Editing a nanobody against UPF0235 protein tsr1994

The surface this nanobody covers on tsr1994, from Thermosynechococcus vestitus, is a largely hydrophobic helix face bordered by strands and by loops carrying charged side chains. All structures and binding effects here are computed, and only experiments could confirm them.

Target: MGKKHVIVKPNARQASVSITPAGQLLVTVRAPASDGQANQELIALLAAYFGVPKSRIQLVKGHTSRHKVIELLD

Starting nanobody: EVQLLESGGGEVQPGGSLRLSCAASGFTLSDYPISWYRQAPGKQREWVSVIVDEDFISYAESVKGRFTISRDNAKNTLYLQMSSLRAEDTAVYYCVRREINGPSYPDYVREYWGQGTLVTVKP

Folding the sequences together gives this model.
């Protein structure tokens, strides 16, 4: 099971997910950064992007940072 | 035009092996997570596996240890190596690309599905 570096931009007009040439995920979320709202939207977007249930997405590092690490749980 | 074309399905005995292929055209396969789904007769579609890259892969519990997802980026092709096949693995198998970009649900989720390839595991 691997880990993926994610760069999150909150307060965007549009949600988006892309993969950078370095293999990171670049994610824009519409939610503000406060109270974990951006993290909640991030998990929802990644679940939709990967096609897996939200419960398989774990934010393991960077809960208060734009630079985050996620993993897919078994 | 984005296209996904599955192949490699067929009939197999219990305990047997098959390798499914998903040829992608109109996009670079390594730029997107690609999933395998399956649909057994009379059942809803079921997620099987996803690859984001070679170090970031996940499987449904029902196939873990028996199925291996992989890709050949030079051929722009995704694979599903299936082994230790069981009757409950009988299904049409699809590869699926998803895209997130847009202002609102559901418009920010786009899905691209292949036509599917049938796998039949004989009783």
């Amino acid at each position: 099971m691997g880990k993926k570096h994610v760069i999150v931009k909150p307060n965007a007009r549009q949600a988006s997910v892309s993969i950078t040439p370095a293999g990171q995920l670049l994610v824009t979320v519409r939610a503000p950064a406060s109270d974990g709202q951006a993290n909640q939207e991030l998990i929802a977007l990644l679940a939709a992007y990967f096609g897996v249930p939200k419960s398989r997405i774990q934010l393991v590092k960077g809960h208060t940072s734009r630079h985050k690490v996620i993993e897919l749980l078994d | 035009e984005v296209q996904l074309l599955e192949s490699g399905g067929g009939e197999v005995q219990p305990g047997g092996s098959l390798r499914l292929s998903c040829a992608a055209s109109g996009f670079t396969l390594s730029d997107y997570p690609i999933s395998w789904y399956r649909q057994a007769p009379g059942k809803q579609r079921e997620w099987v596996s996803v690859i984001v890259d070679e170090d970031f892969i996940s499987y449904a519990e029902s196939v873990k240890g028996r199925f291996t997802i992989s890709r050949d980026n030079a051929k722009n092709t995704l694979y599903l190596q299936m082994s230790s096949l069981r009757a409950e693995d009988t299904a049409v198998y699809y590869c699926v690309r998803r895209e997130i970009n847009g202002p609102s649900y559901p418009d920010y989720v786009r899905e691209y599905w292949g036509q599917g390839t049938l796998v039949t595991v004989k009783p």

Numbering is sequential along each chain and follows no antibody scheme. The binder's CDR2 lies over target Phe50 and both ends of the target chain, while CDR3 reaches across target Leu45, Ala48 and Tyr49 toward Arg30. Each step edits the parent sequence, the best design so far.

The predicted binding change for I57K with Y105R is an increase. Binder Lys57 grazes target Leu72, as isoleucine does, and also brushes Asp74, a plausible charge partner. Position 105 has no lasting contact with either side chain. Binder Ser58 gains a hydrogen bond to the target Leu73 backbone, while binder Lys64 loses its salt bridge to target Asp74. Neither swap can be credited alone, and both carry forward.

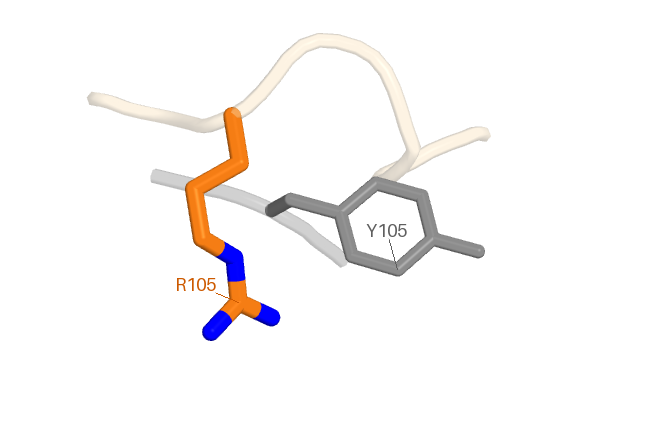
Y105R, with no target residue near enough to draw; close-ups show old side chains in gray, new ones in orange and target residues in blue. Only one of the repeated predictions is pictured each time, with dashes for its possible hydrogen bonds; the description keeps to bonds found in a majority of the models.

I'd call S58N a heavy loser for predicted binding. Binder Ser58 hydrogen-bonds to target Arg56, Asp74 and the Leu73 backbone, and rests against Leu72. With asparagine, no reliable pose emerges, so there are no new contacts to compare.

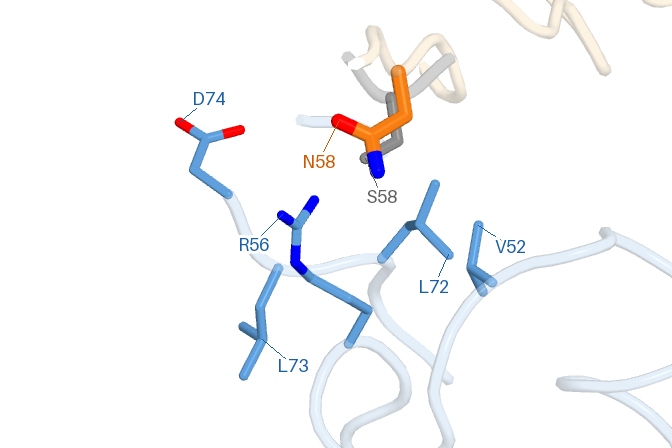
S58N beside target Val52, Arg56, Leu72, Leu73 and Asp74.

The S58D mutant looks like a large setback in the prediction. The same serine network gives way to an uncertain pose. A carboxylate might suit target Arg56, but could be repelled by target Asp74.

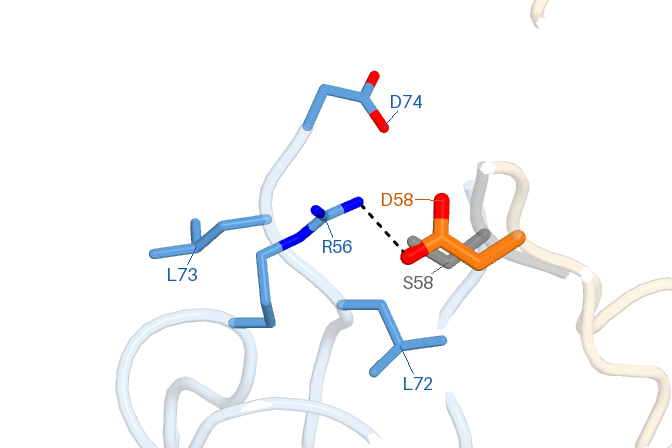
S58D beside target Arg56, Leu72, Leu73 and Asp74.

Edited by F56Y and P103A, the binder is expected to bind far less strongly. Binder Phe56 nestles among target Gly2 to Lys4, Phe50 and Ile70 to Leu72, whereas binder Pro103 only skims target Gln14 and Arg30. The variant cannot be placed with confidence. Burying a hydroxyl may be costly, though the pair does not isolate that effect.

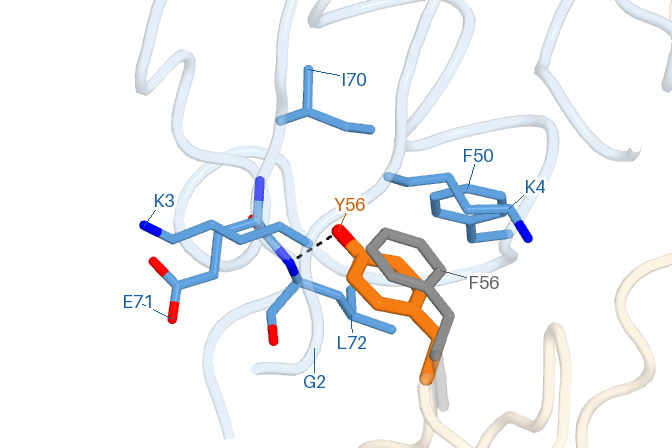
F56Y among target residues including Lys4, Phe50, Ile70 and Leu72.

With D107W, the complex is predicted to form more readily. Binder Asp107 has no consistent partner, but tryptophan lies against target Ala15, Ala44, Leu45 and Ala48, probably burying a nonpolar patch unsuited to aspartate. The backbones of binder Gly102 and Ser104 also gain hydrogen bonds to target Arg30, while binder Ser35 and Ser58 lose theirs to the target backbone. Trp107 joins the parent sequence.

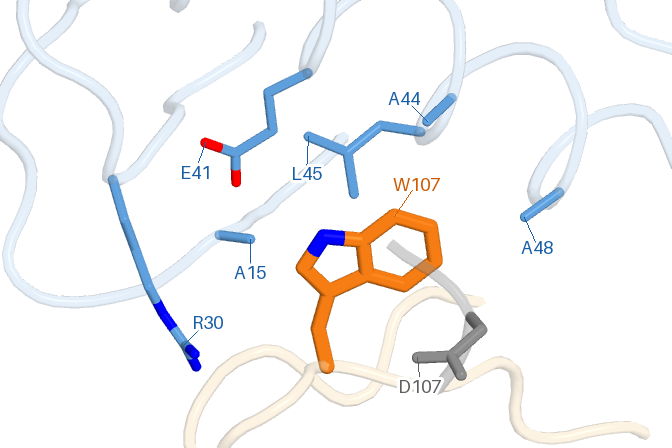
D107W near target Ala15, Ala44, Leu45 and Ala48, with the old binder overlaid on the new pose.

Per the model, D55S probably leaves affinity about the same. Binder Asp55 makes a backbone hydrogen bond with target Gly2, which serine merely brushes, and binder Pro103 loses its bond to target Arg30. These losses seem to cost little, but the swap is not kept.

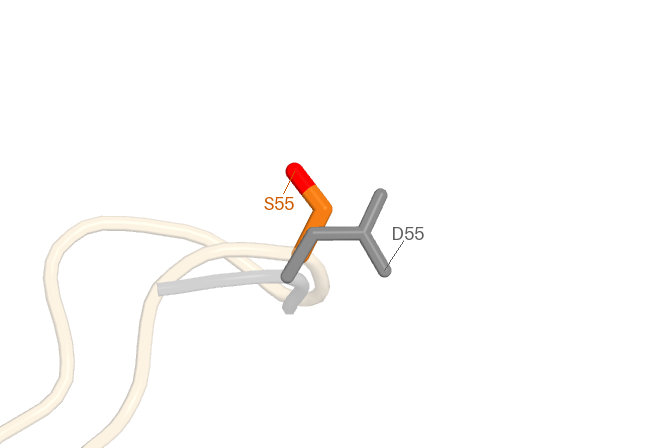
D55S, with no target residue near enough to draw.

For S58N on the parent sequence that now carries Trp107, the computed change in binding is a large decrease. Asparagine retains serine's contacts with target Arg56 and Leu72 and adds a hydrogen bond to the Leu73 backbone. Binder Gly102 loses its bond to target Arg30, but the contacts hardly explain so large a drop.

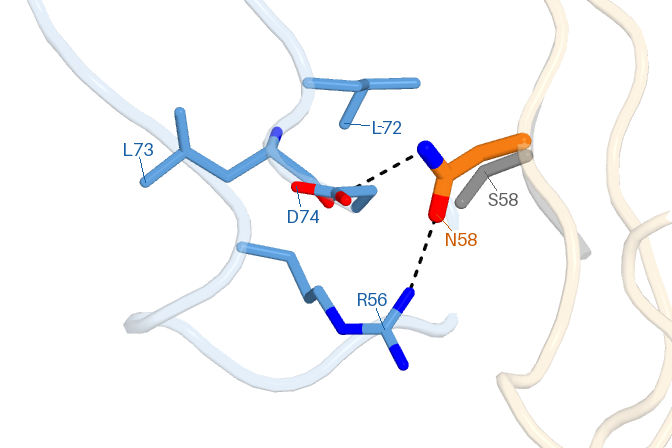
S58N with target Arg56, Leu72, Leu73 and Asp74.

I'd call S58N with Y59D a loser for modelled binding. Both positions keep their hydrogen bonds to target Arg56, but binder Lys64 now sits near that like charge. Binder Gly102 and Pro103 lose their bonds to target Arg30, which may outweigh some new packing elsewhere in CDR3.

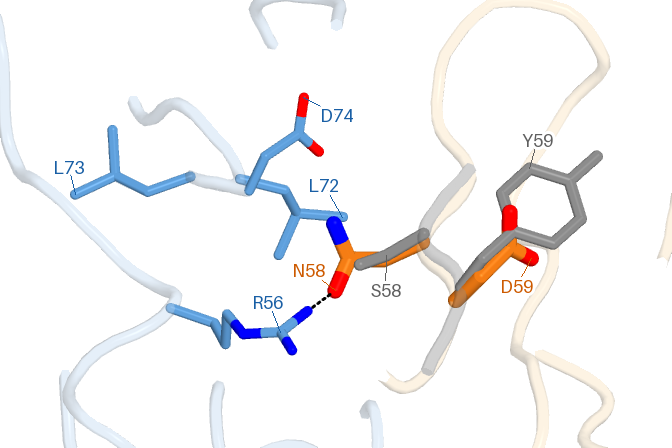
S58N and Y59D with target Arg56, Leu72, Leu73 and Asp74.

The V50M and V109K mutant looks much worse in the prediction. Binder Met50 presses on target Phe50, which valine only grazes, while binder Lys109 loosens valine's contact with target Ala48. Binder Gly102 again loses its bond to target Arg30. Either extra bulk at 50 or a charge beside the nonpolar helix could be responsible.

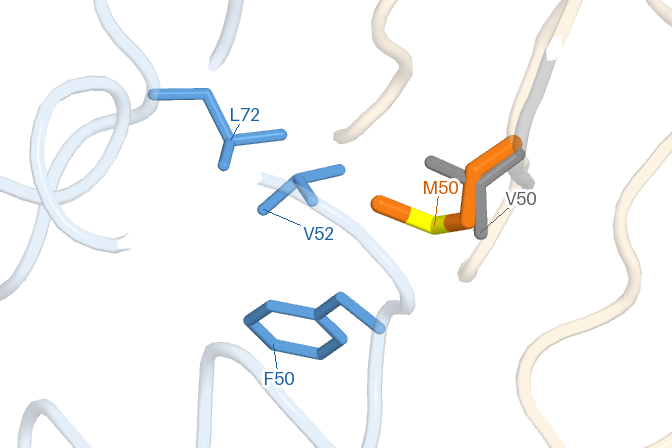
V50M near target Phe50, Val52 and Leu72.

Edited by S58N and P103A, the binder is predicted to bind more strongly. Binder Asn58 keeps the contacts with target Arg56 and Leu72 and adds the Leu73 backbone bond. Binder Ala103 gives up proline's packing against target Gln14 and its bond to Arg30, while binder Ile100 shifts from target Ala15 to Ala48. Since S58N alone fares badly on this same parent sequence, P103A makes the difference here, perhaps by letting CDR3 relax and preserve the Gly102 bond. Both swaps carry forward.

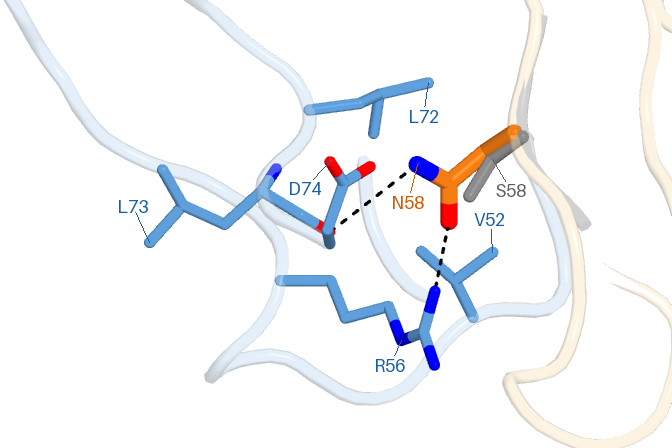
S58N among target Val52, Arg56, Leu72, Leu73 and Asp74.

With R105N and W107S, the complex is expected to form far less readily. Binder Arg105 lies against target Arg30 despite their like charges, and binder Trp107 covers the nonpolar helix patch. Neither replacement holds a contact. Uncovering the patch is the likelier cause, given the D107W result.

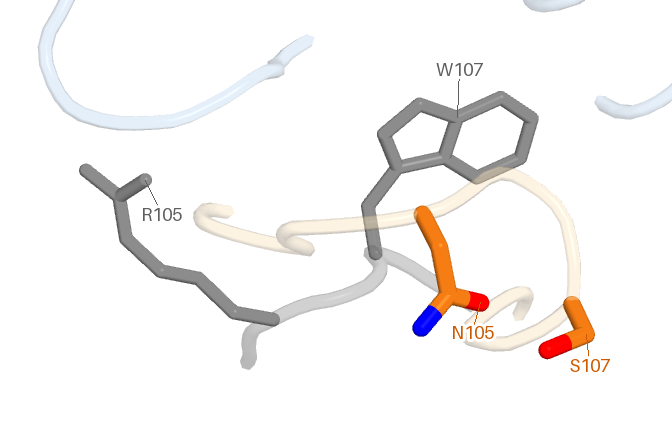
W107S and R105N, with the old binder overlaid on the new pose and no target residue near enough to draw.

Per the model, I100V with R105Y probably lowers affinity sharply. Binder Ile100 spans target Val17, Leu45, Ala48 and Tyr49, but the shorter valine reaches only Leu45. Binder Tyr105 scarcely meets target Arg30, and binder Ser104 loses its bond there. An underfilled hydrophobic site is plausible, though either swap may contribute.

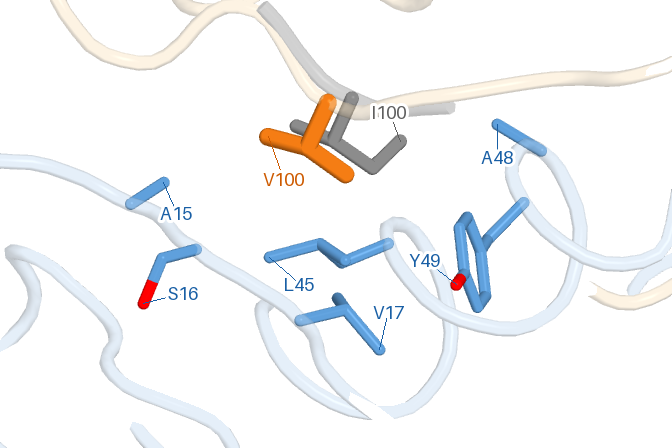
I100V among target residues including Val17, Leu45, Ala48 and Tyr49.

The predicted binding change for R98D with G102Y is a steep decrease. Binder Arg98 hydrogen-bonds to the target Ala48 backbone and leans on Tyr49 and Gly51, while binder Gly102 bonds to target Arg30. The variant has no dependable pose. Aspartate may lack the reach, or tyrosine may crowd the loop.

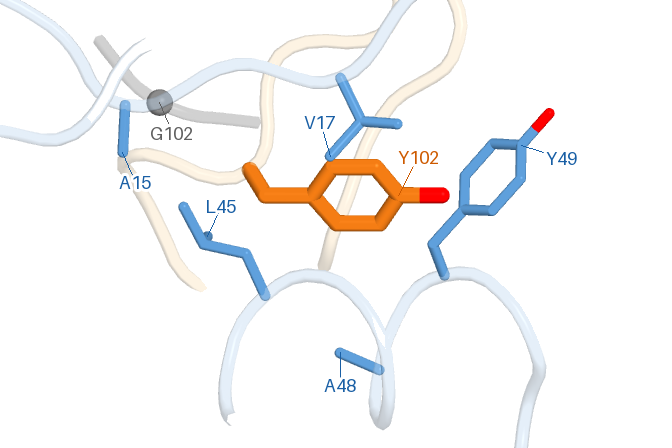
G102Y near target Ala15, Val17, Leu45, Ala48 and Tyr49.

I'd call N58E a major loss for computed binding. Binder Asn58 bonds to target Arg56 and the Leu73 backbone, whereas glutamate leaves the pose unresolved. As with aspartate, negative charge near target Asp74 may be unwelcome.

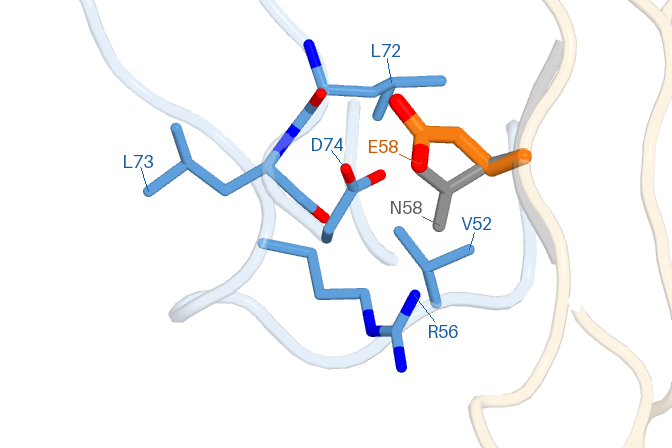
N58E overlaid on the earlier pose, with target Val52, Arg56, Leu72, Leu73 and Asp74.

The I100M and S104E mutant looks far weaker in the model. The parent sequence has Ile100 in its hydrophobic site and the Ser104 backbone bonded to target Arg30, but the variant yields no trustworthy placement. Flexible methionine may fit worse than branched isoleucine, or glutamate may disturb the loop.

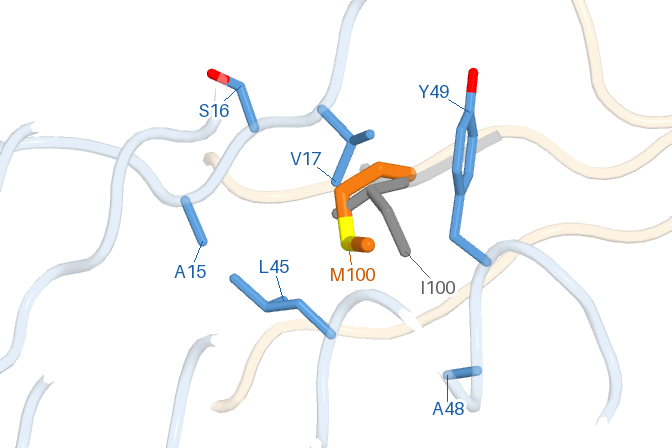
I100M among target residues including Val17, Leu45, Ala48 and Tyr49.

Edited by A103W, the binder is predicted to bind much less strongly. Binder Ala103 lightly touches target Gln14 and Arg30. Tryptophan instead lands on target Gly2, Lys4, Phe50 and Ile70 to Leu72, the patch that binder Phe56 occupies in the parent sequence. This suggests a rearranged complex, and binder Asn58, Lys64 and Ile100 all lose contacts.

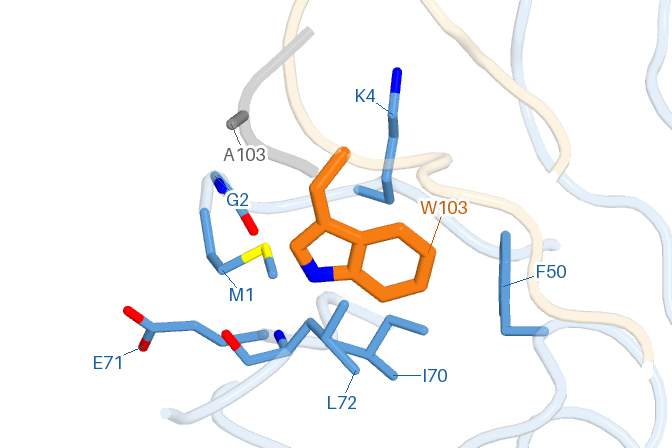
A103W near target Gly2, Lys4, Phe50 and Leu72, with the old binder overlaid on the new pose.

With V50A and D55S, the modelled complex forms much less readily. Binder Ala50 loses valine's light touch on target Phe50 and Val52, while position 55 stays peripheral. Binder Phe56, Asn58 and Tyr59 lose contacts with target Glu71, Leu73 and Arg56, respectively. D55S is neutral on an earlier parent sequence, so I suspect that V50A removes support for CDR2.

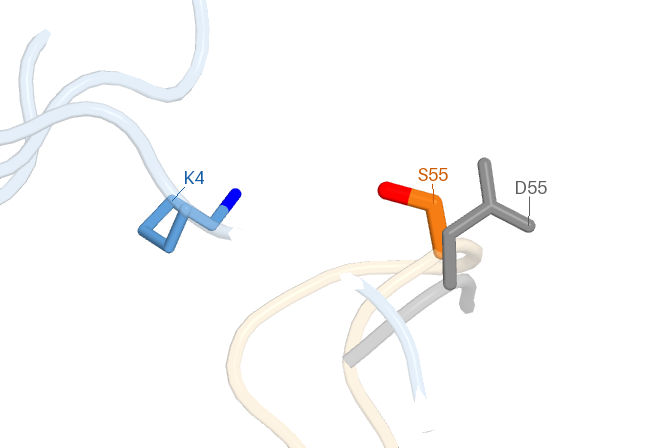
D55S beside target Lys4.

The best design carries I57K, S58N, P103A, Y105R and D107W. It is predicted to bind far better than the start, with moderate confidence in its interface.

Final nanobody: EVQLLESGGGEVQPGGSLRLSCAASGFTLSDYPISWYRQAPGKQREWVSVIVDEDFKNYAESVKGRFTISRDNAKNTLYLQMSSLRAEDTAVYYCVRREINGASRPWYVREYWGQGTLVTVKP

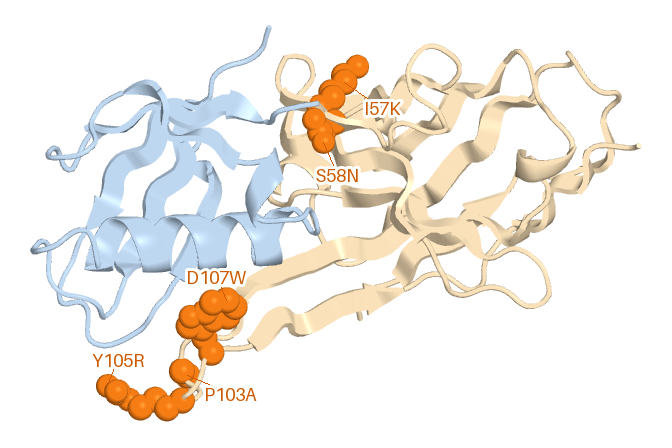
The final complex, with the target in pale blue, the binder in pale orange and side chains that differ from the start as orange spheres.

The predictions favor a binder with well-fitted hydrophobic anchors: Phe56 between target Phe50 and the chain ends, Ile100 between target Val17 and the helix, and Trp107 over target Ala44, Leu45 and Ala48. Only Trp107 is supported by an isolated swap. Around these, they favor binder Arg98 against the helix end, CDR3 backbone bonds to target Arg30, and a small neutral polar residue at binder position 58, either serine or, when paired with Ala103, asparagine. They disfavor acids at 58 and tryptophan at 103. With less certainty, because the swaps come in pairs, they also argue against resizing binder Val50 or replacing Phe56 or Ile100.